The starting design is a 68-residue helical minibinder, and it has no reliably modelled position on its target, a bacterial HEAT repeat domain-containing protein. Every structure and binding outcome here is a computational prediction, not an experimental measurement.

Target sequence: MDDRPDDRYERALMEGLRHPRPDIAQTCAWILGQRRVRAAVPALLAALEARSCDIDVQAAIVTALGRIGDPRAFATLARVARQGAVPVRRVALAALWAIDQERARPVLEDVLATDSSAGVRSEAARLLREETPGARARSSPS

Starting sequence: SSRHRELFRMLRELQEKYPDSPLVERLLEKFVKLMFKVYDEEFDEEEEEEAFEEFRKEVEEVKKELEQ

This is the structural model for those sequences.
């Protein structure tokens, strides 16, 4: 039964995003994502900025934002998809896609055309293929 | 520590298998509180090891109960 959120627990998780130990911050981000805590989106975005040198924490935060699915994260994730470290850029594409495929499409297409990493370009291509099956079924006339 | 990561992995697996279990939700809450306590009270390595090992036993007991 989860029809009554525990604000104290969720607040502690959000505070944990700033924890000096990266493994604690990663765990808190993961739980917030799994529980789809929309109230945490501002804290996750602030932590993403504050932890610019912690690639693993950044990836965990981006993954959580994607699982929560709140469009408030979209603009920040679009910037991260272009400016982050390779592993963070990859998860940001997946997060954008999870939030809003229509809005994410031009971002993924731009990344596919311009990103210096073959792995990031490959992830963009993979996600674009997962779009509505009917659109892809009408391929080549030859 | 590696024990902390192993416990987190165990809890993720339980939550995925039993997503609506109040027992698993309570374990997750206790885990977070334990992580903060270990940090705030500046546990040394031995104290941290004992605390997480004791919690691991509780996780195993809940796992057995859920698997009945």
């Amino acid at each position: 039964m989860d029809d009554r959120p525990d604000d104290r627990y969720e607040r502690a998780l959000m505070e944990g995003l700033r924890h000096p130990r990266p493994d604690i911050a990663q765990t808190c981000a993961w739980i917030l994502g799994q529980r789809r805590v929309r109230a945490a989106v501002p804290a996750l975005l602030a932590a993403l900025e504050a932890r610019s040198c912690d690639i693993d924490v950044q990836a965990a935060i981006v993954t959580a934002l994607g699982r929560i699915g709140d469009p408030r994260a979209f603009a920040t994730l679009a910037r991260v998809a272009r400016q982050g470290a390779v592993p963070v850029r990859r998860v940001a594409l997946a997060a954008l896609w999870a939030i809003d495929q229509e809005r994410a499409r031009p971002v993924l297409e731009d990344v596919l055309a311009t990103d210096s990493s073959a792995g990031v370009r490959s992830e963009a291509a993979r996600l674009l293929r997962e779009e509505t099956p009917g659109a892809r079924a009408r391929s080549s006339p030859s | 520590s590696s024990r902390h990561r192993e416990l987190f992995r165990m809890l993720r697996e339980l939550q995925e298998k039993y997503p609506d279990s109040p027992l698993v939700e309570r374990l997750l809450e206790k885990f977070v509180k334990l992580m903060f306590k270990v940090y705030d009270e500046e546990f040394d390595e031995e104290e941290e090891e004992e605390a997480f090992e004791e919690f691991r036993k509780e996780v195993e007991e809940v796992k057995k109960e859920l698997e009945q």

The first variant combines R12P in the binder's helix 1 with L28D and E29Q in helix 2, where no contacts can yet be assigned. The combination appears to impair binding, and placement stays uncertain. Proline in a helix and charge replacing leucine could both unsettle the fold.

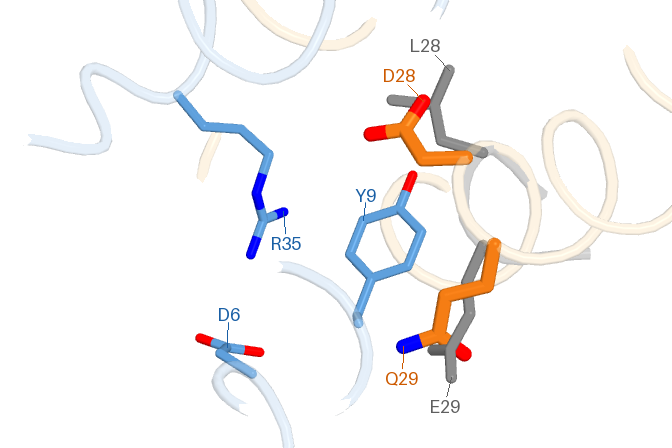
L28D and E29Q with target D6, Y9 and R35; close-ups show old side chains gray, new ones orange and target residues blue. The close-ups each come from a single predicted structure, whose polar contacts are dashed; the text counts only contacts that most of the models share.

Y39A trims a helix 2 tyrosine, also without assignable contacts. Introduced into this binder, it is a large predicted improvement and gives us a new working design. A defined pose emerges, with A39 just grazing target H19, R21 and I24. The tyrosine was probably too bulky to let the helix settle there.

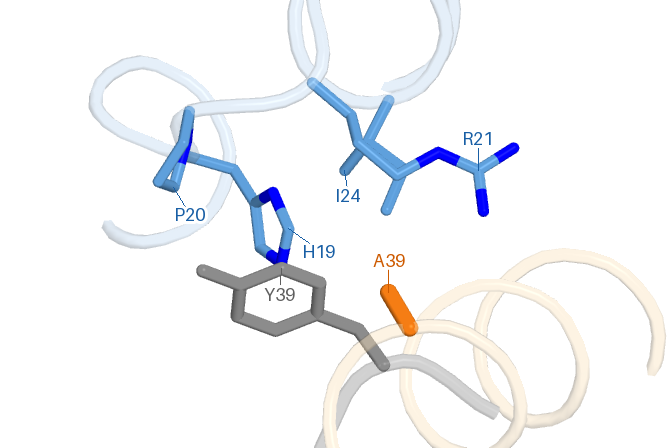
Y39A with target H19, P20, R21 and I24.

E29F replaces a glutamate resting against target Y9. The variant's modelled grip loosens sharply. Phenylalanine still meets Y9, and binder E25 gains contact with target R35, but binder L28 leaves target W30. A nonpolar ring may be a poor match for the charged surroundings of Y9.

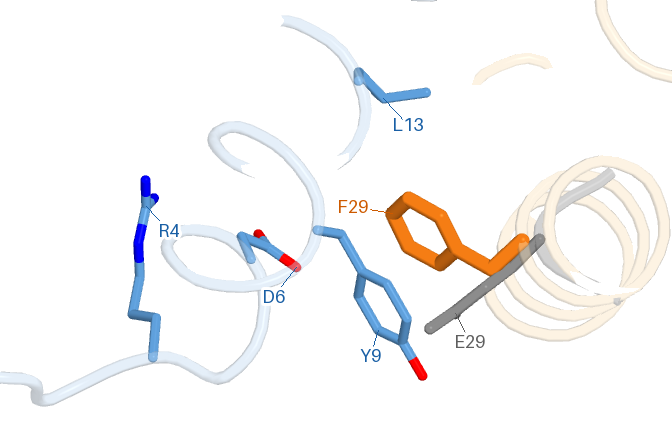
E29F with target R4, D6, Y9 and L13.

F31M and D40Y change two helix 2 residues, one lying against target T27, the other brushing target H19. Together they appear to weaken binding greatly, leaving no dependable pose. Either losing the rigid ring or adding bulk near H19 could be responsible.

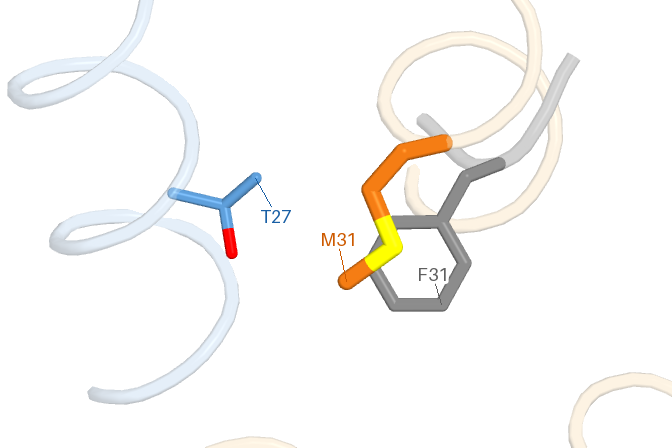
F31M with target T27.

Next come L28M, F31W and, in helix 3, E48N; the original residues meet target W30, T27 and, faintly, R21, respectively. The set is a major setback for predicted binding. M28 and W31 keep their partners, while N48 has none. New links form to target Q34, R35 and T27, but binder H4 and M35 lose target D23 and binder F8 loses T27, perhaps because tryptophan shifts the helices.

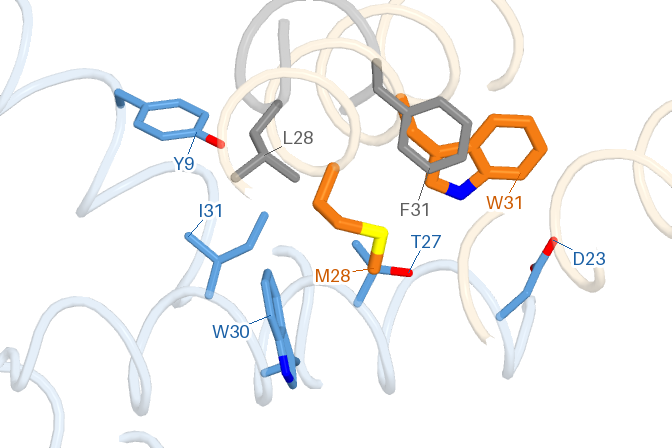
L28M and F31W with target Y9, D23, T27, W30 and I31.

R12Q and Q15T alter two helix 1 residues that lean on target W30. The computed grip tightens, and both join the working design. Each still contacts W30, and T15 also meets target Q34. Shorter side chains may fit this ring more snugly, though I cannot credit either alone.

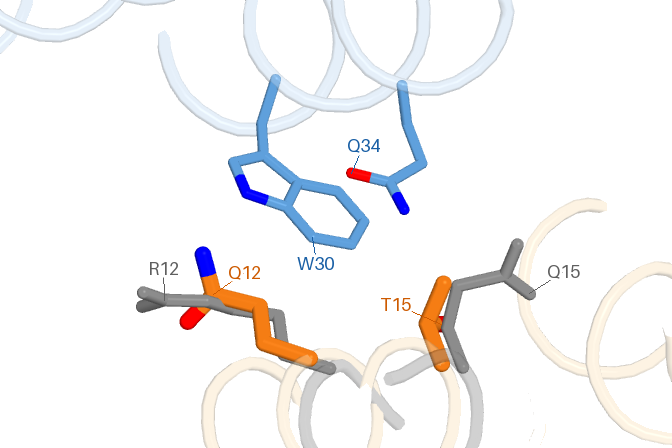
R12Q and Q15T with target W30 and Q34.

V32L enlarges a helix 2 valine nestled against target Y9 and L13. It appears to impair binding. Leucine keeps L13 but trades Y9 for target C28, and binder L28 loses target I31. The site seems sized for the smaller residue.

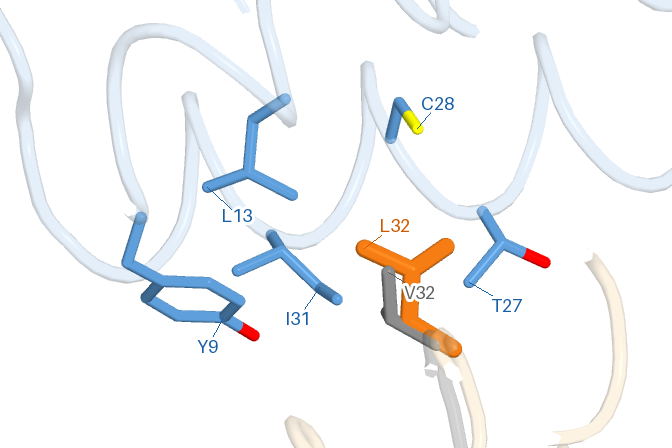
V32L with target Y9, L13, T27, C28 and I31.

F36H changes the helix 2 phenylalanine seated among target G16, H19, I24 and C28. In this binder it is a severe predicted setback, and the pose becomes uncertain. Glycine leaves room on the target helix, and this largely nonpolar hollow probably suits phenylalanine better than a smaller, polar ring.

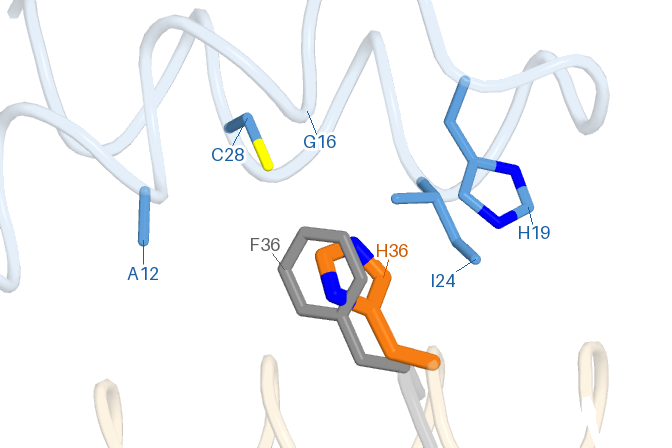
F36H with target A12, G16, H19, I24 and C28.

E29L puts leucine where glutamate contacts target Y9. The modelled hold slackens considerably. Leucine touches Y9 and L13, and binder A39 and D40 engage target R21 and H19. However, binder E48 loses its salt bridge to R21 and binder E25 nears the like-charged target D6. Extra hydrophobic contact apparently cannot offset the poorer electrostatics.

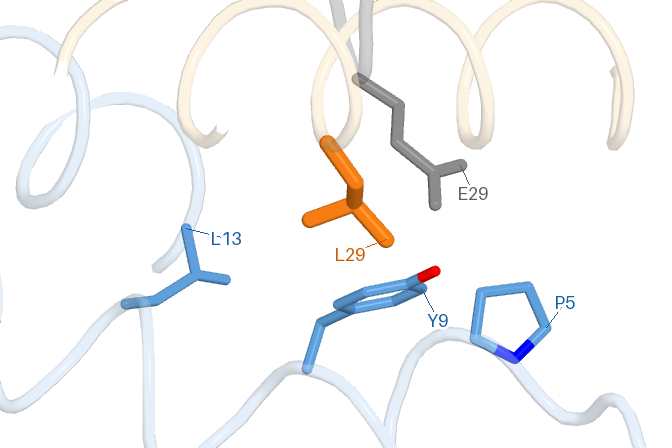
E29L with target P5, Y9 and L13.

F8N replaces a helix 1 ring lying across target T27 and W30, while E29S shortens the residue against target Y9. The pair appears to damage binding badly. N8 and binder H4 hydrogen-bond to T27, but S29 hardly reaches Y9, and binder L28 and M35 lose target I31 and D23. The new bonds probably cannot replace the lost packing.

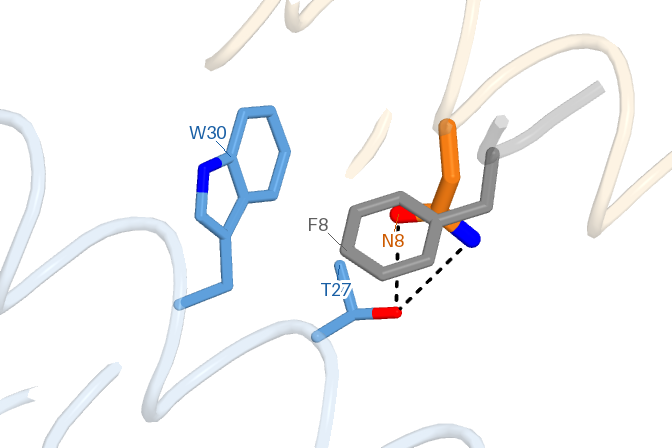
F8N with target T27 and W30.

F31K and F36S remove the rings on target T27 and in the G16 hollow. For predicted binding this is a heavy setback, with no trustworthy placement. Losing so much nonpolar surface is the likely cause, consistent with F36H.

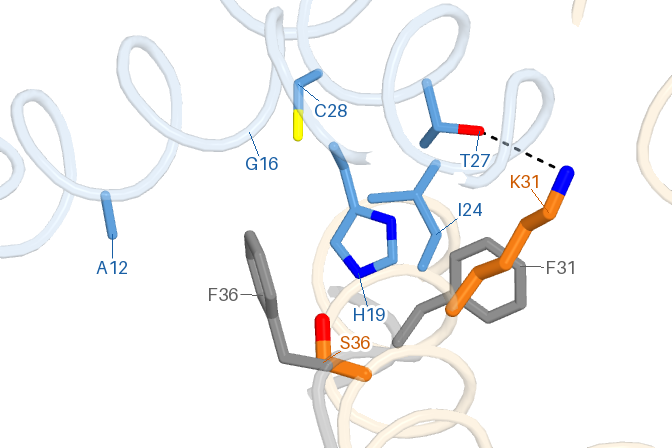
F31K and F36S with target A12, G16, H19, I24, T27 and C28.

V38I and E48I both concern target R21, which the helix 2 valine skims and the glutamate holds in a salt bridge. The computed grip loosens. Neither isoleucine keeps a stable target contact, and the missing charge pair is a plausible explanation.

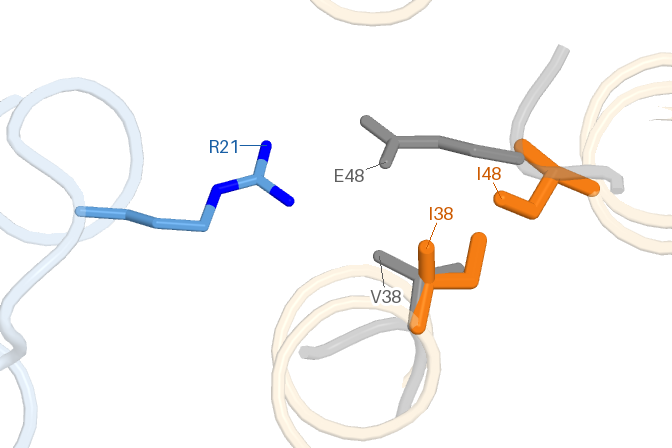
V38I and E48I with target R21.

E29D, M35L and E48H change the contact with target Y9, a helix 2 methionine spanning target D23, I24 and T27, and the bridge to target R21. They appear to impair binding severely, and the model cannot place the binder with confidence. Three contacts change at once, so the cause is unresolved.

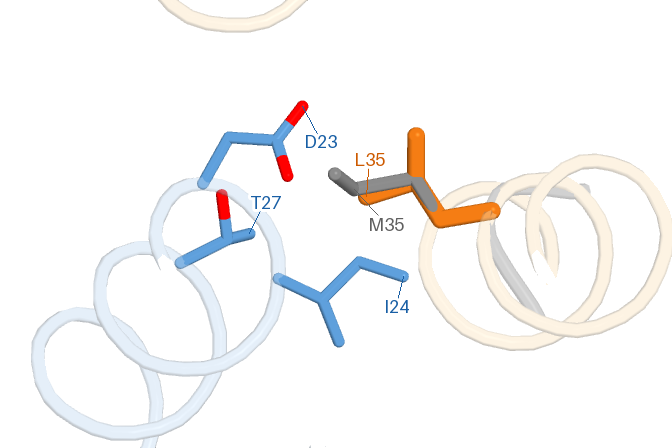
M35L with target D23, I24 and T27.

M35H alters only that methionine across target D23, I24 and T27. Alone, it is a large predicted setback, again without a reliable pose. A flexible, unbranched, nonpolar chain probably follows this surface in a way a stiff, polar ring cannot.

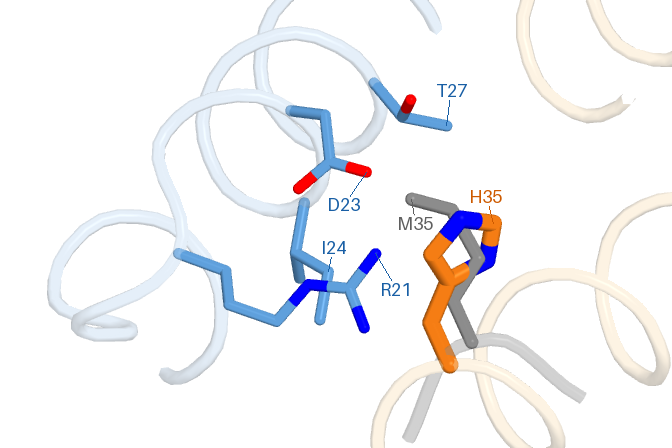
M35H with target R21, D23, I24 and T27.

Q12K, F36E and D44E involve the glutamine on target W30, the phenylalanine in the hollow and a loop residue with no lasting contact. The modelled grip weakens drastically and the pose dissolves. I suspect the carboxylate in the nonpolar hollow, since histidine alone there was already costly.

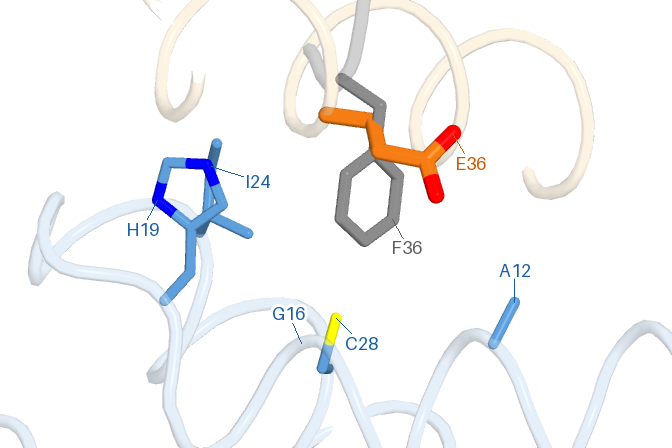
F36E, laid onto the working design's pose, with target A12, G16, H19, I24 and C28.

E25V replaces a helix 2 glutamate salt-bridged to target R35, and M35L branches the side chain over target D23, I24 and T27. They appear to hurt binding greatly, leaving placement unresolved. Valine cannot pair with arginine, and leucine may fit poorly, but their effects are inseparable.

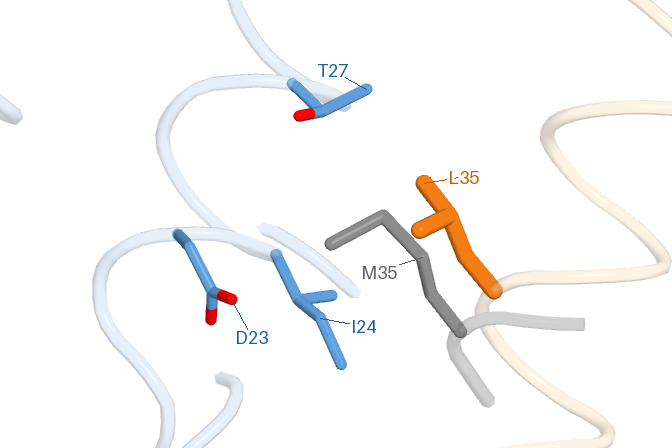
M35L with target D23, I24 and T27.

T15Q, E29N and A39R change residues that respectively meet target W30 and Q34, rest on Y9, and graze H19, R21 and I24. Together they are a major predicted setback, with no convincing pose. Arginine restores bulk at position 39 and brings positive charge near R21, which may explain some of the loss.

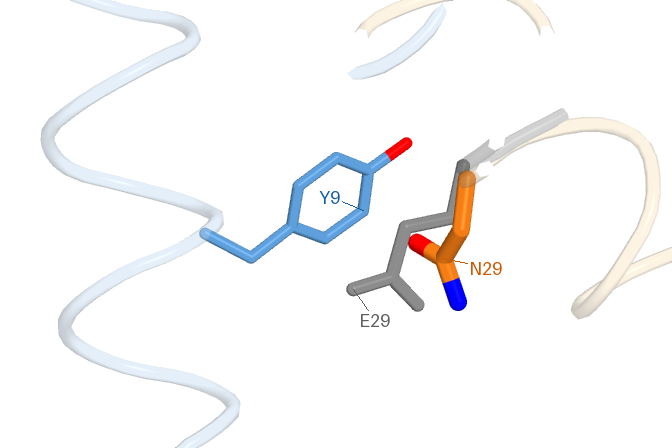
E29N, laid onto the working design's pose, with target Y9.

S2M and R9A change helix 1 residues with no persistent target contact, and E29R reverses the charge beside target Y9. The computed grip tightens, and all three enter the working design. M2 and A9 remain unengaged, while R29 keeps Y9 and forms a salt bridge with target D6, despite the like-charged target R35 nearby. Binder S1 hydrogen-bonds to target D23 through its backbone, and binder H4 shifts its bond to D23's backbone and meets target I24, although binder L28 leaves target W30 and I31. The new bridge is an appealing explanation, but E29R is never tested alone.

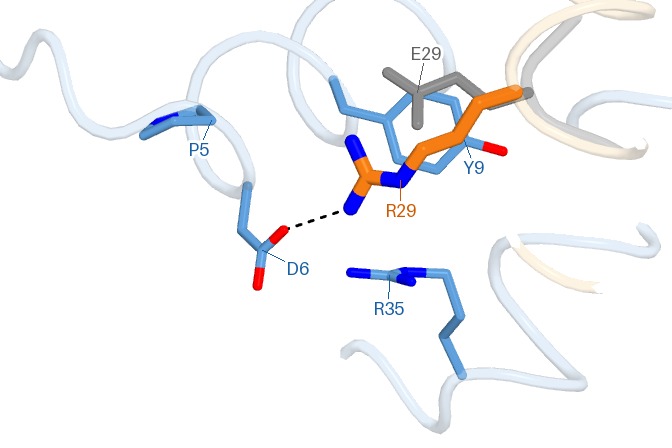
E29R with target P5, D6, Y9 and R35.

F8N, Q12Y and R29F replace the ring on target T27 and W30, the glutamine on W30, and the arginine engaging target D6 and Y9. They appear to impair binding profoundly, and no reliable pose remains. Giving up both aromatic packing and a salt bridge probably contributes.

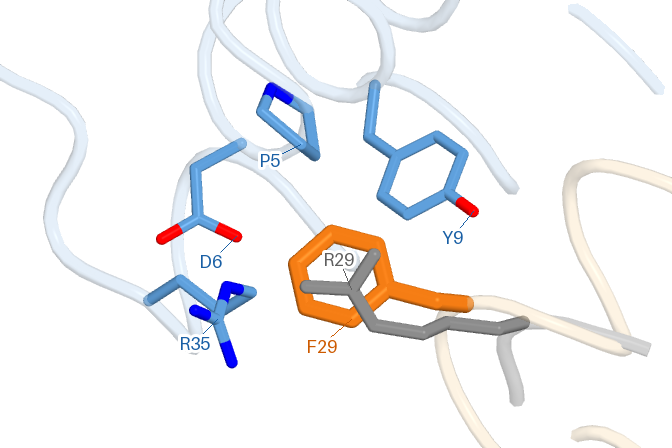
R29F with target P5, D6, Y9 and R35.

The best design overall carries S2M, R9A, R12Q, Q15T, E29R and Y39A, with a confidently modelled interface and far better predicted binding than the start.

Final sequence: SMRHRELFAMLQELTEKYPDSPLVERLLRKFVKLMFKVADEEFDEEEEEEAFEEFRKEVEEVKKELEQ

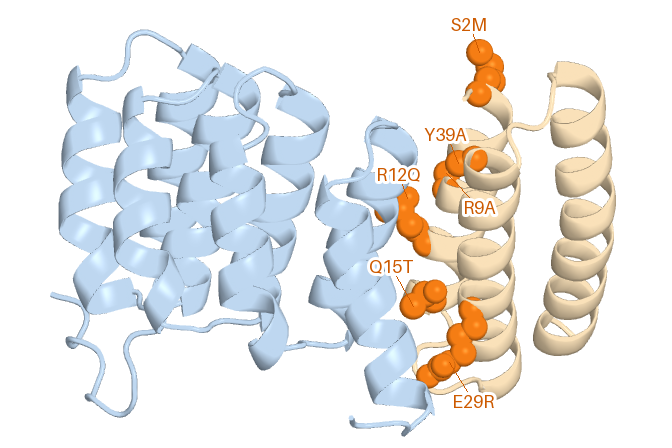
The final complex, target pale blue and binder pale orange, with side chains that differ from the start as orange spheres.

Against this target, the predictions favor a nonpolar face on binder helix 2: F36 in the hollow of target G16, H19, I24 and C28, flexible M35 over target I24 and T27, compact V32 against target Y9 and L13, and a small residue at 39. Single mutations support each of these choices.

The remaining preferences are less certain, resting on combined mutations or modelled contacts. Binder F8 and F31 cover target T27, Q12 and T15 flank target W30, and S1, H4 and R5 supply hydrogen bonds around target D23, Q26 and T27. Complementary charges line the rim, with binder E25, R29 and E48 pairing with target R35, D6 and R21, respectively. The predictions argue against bulk at 39, enlarging 32, polar replacements for F8, M35 or F36, and purely hydrophobic side chains at the rim, especially at 29.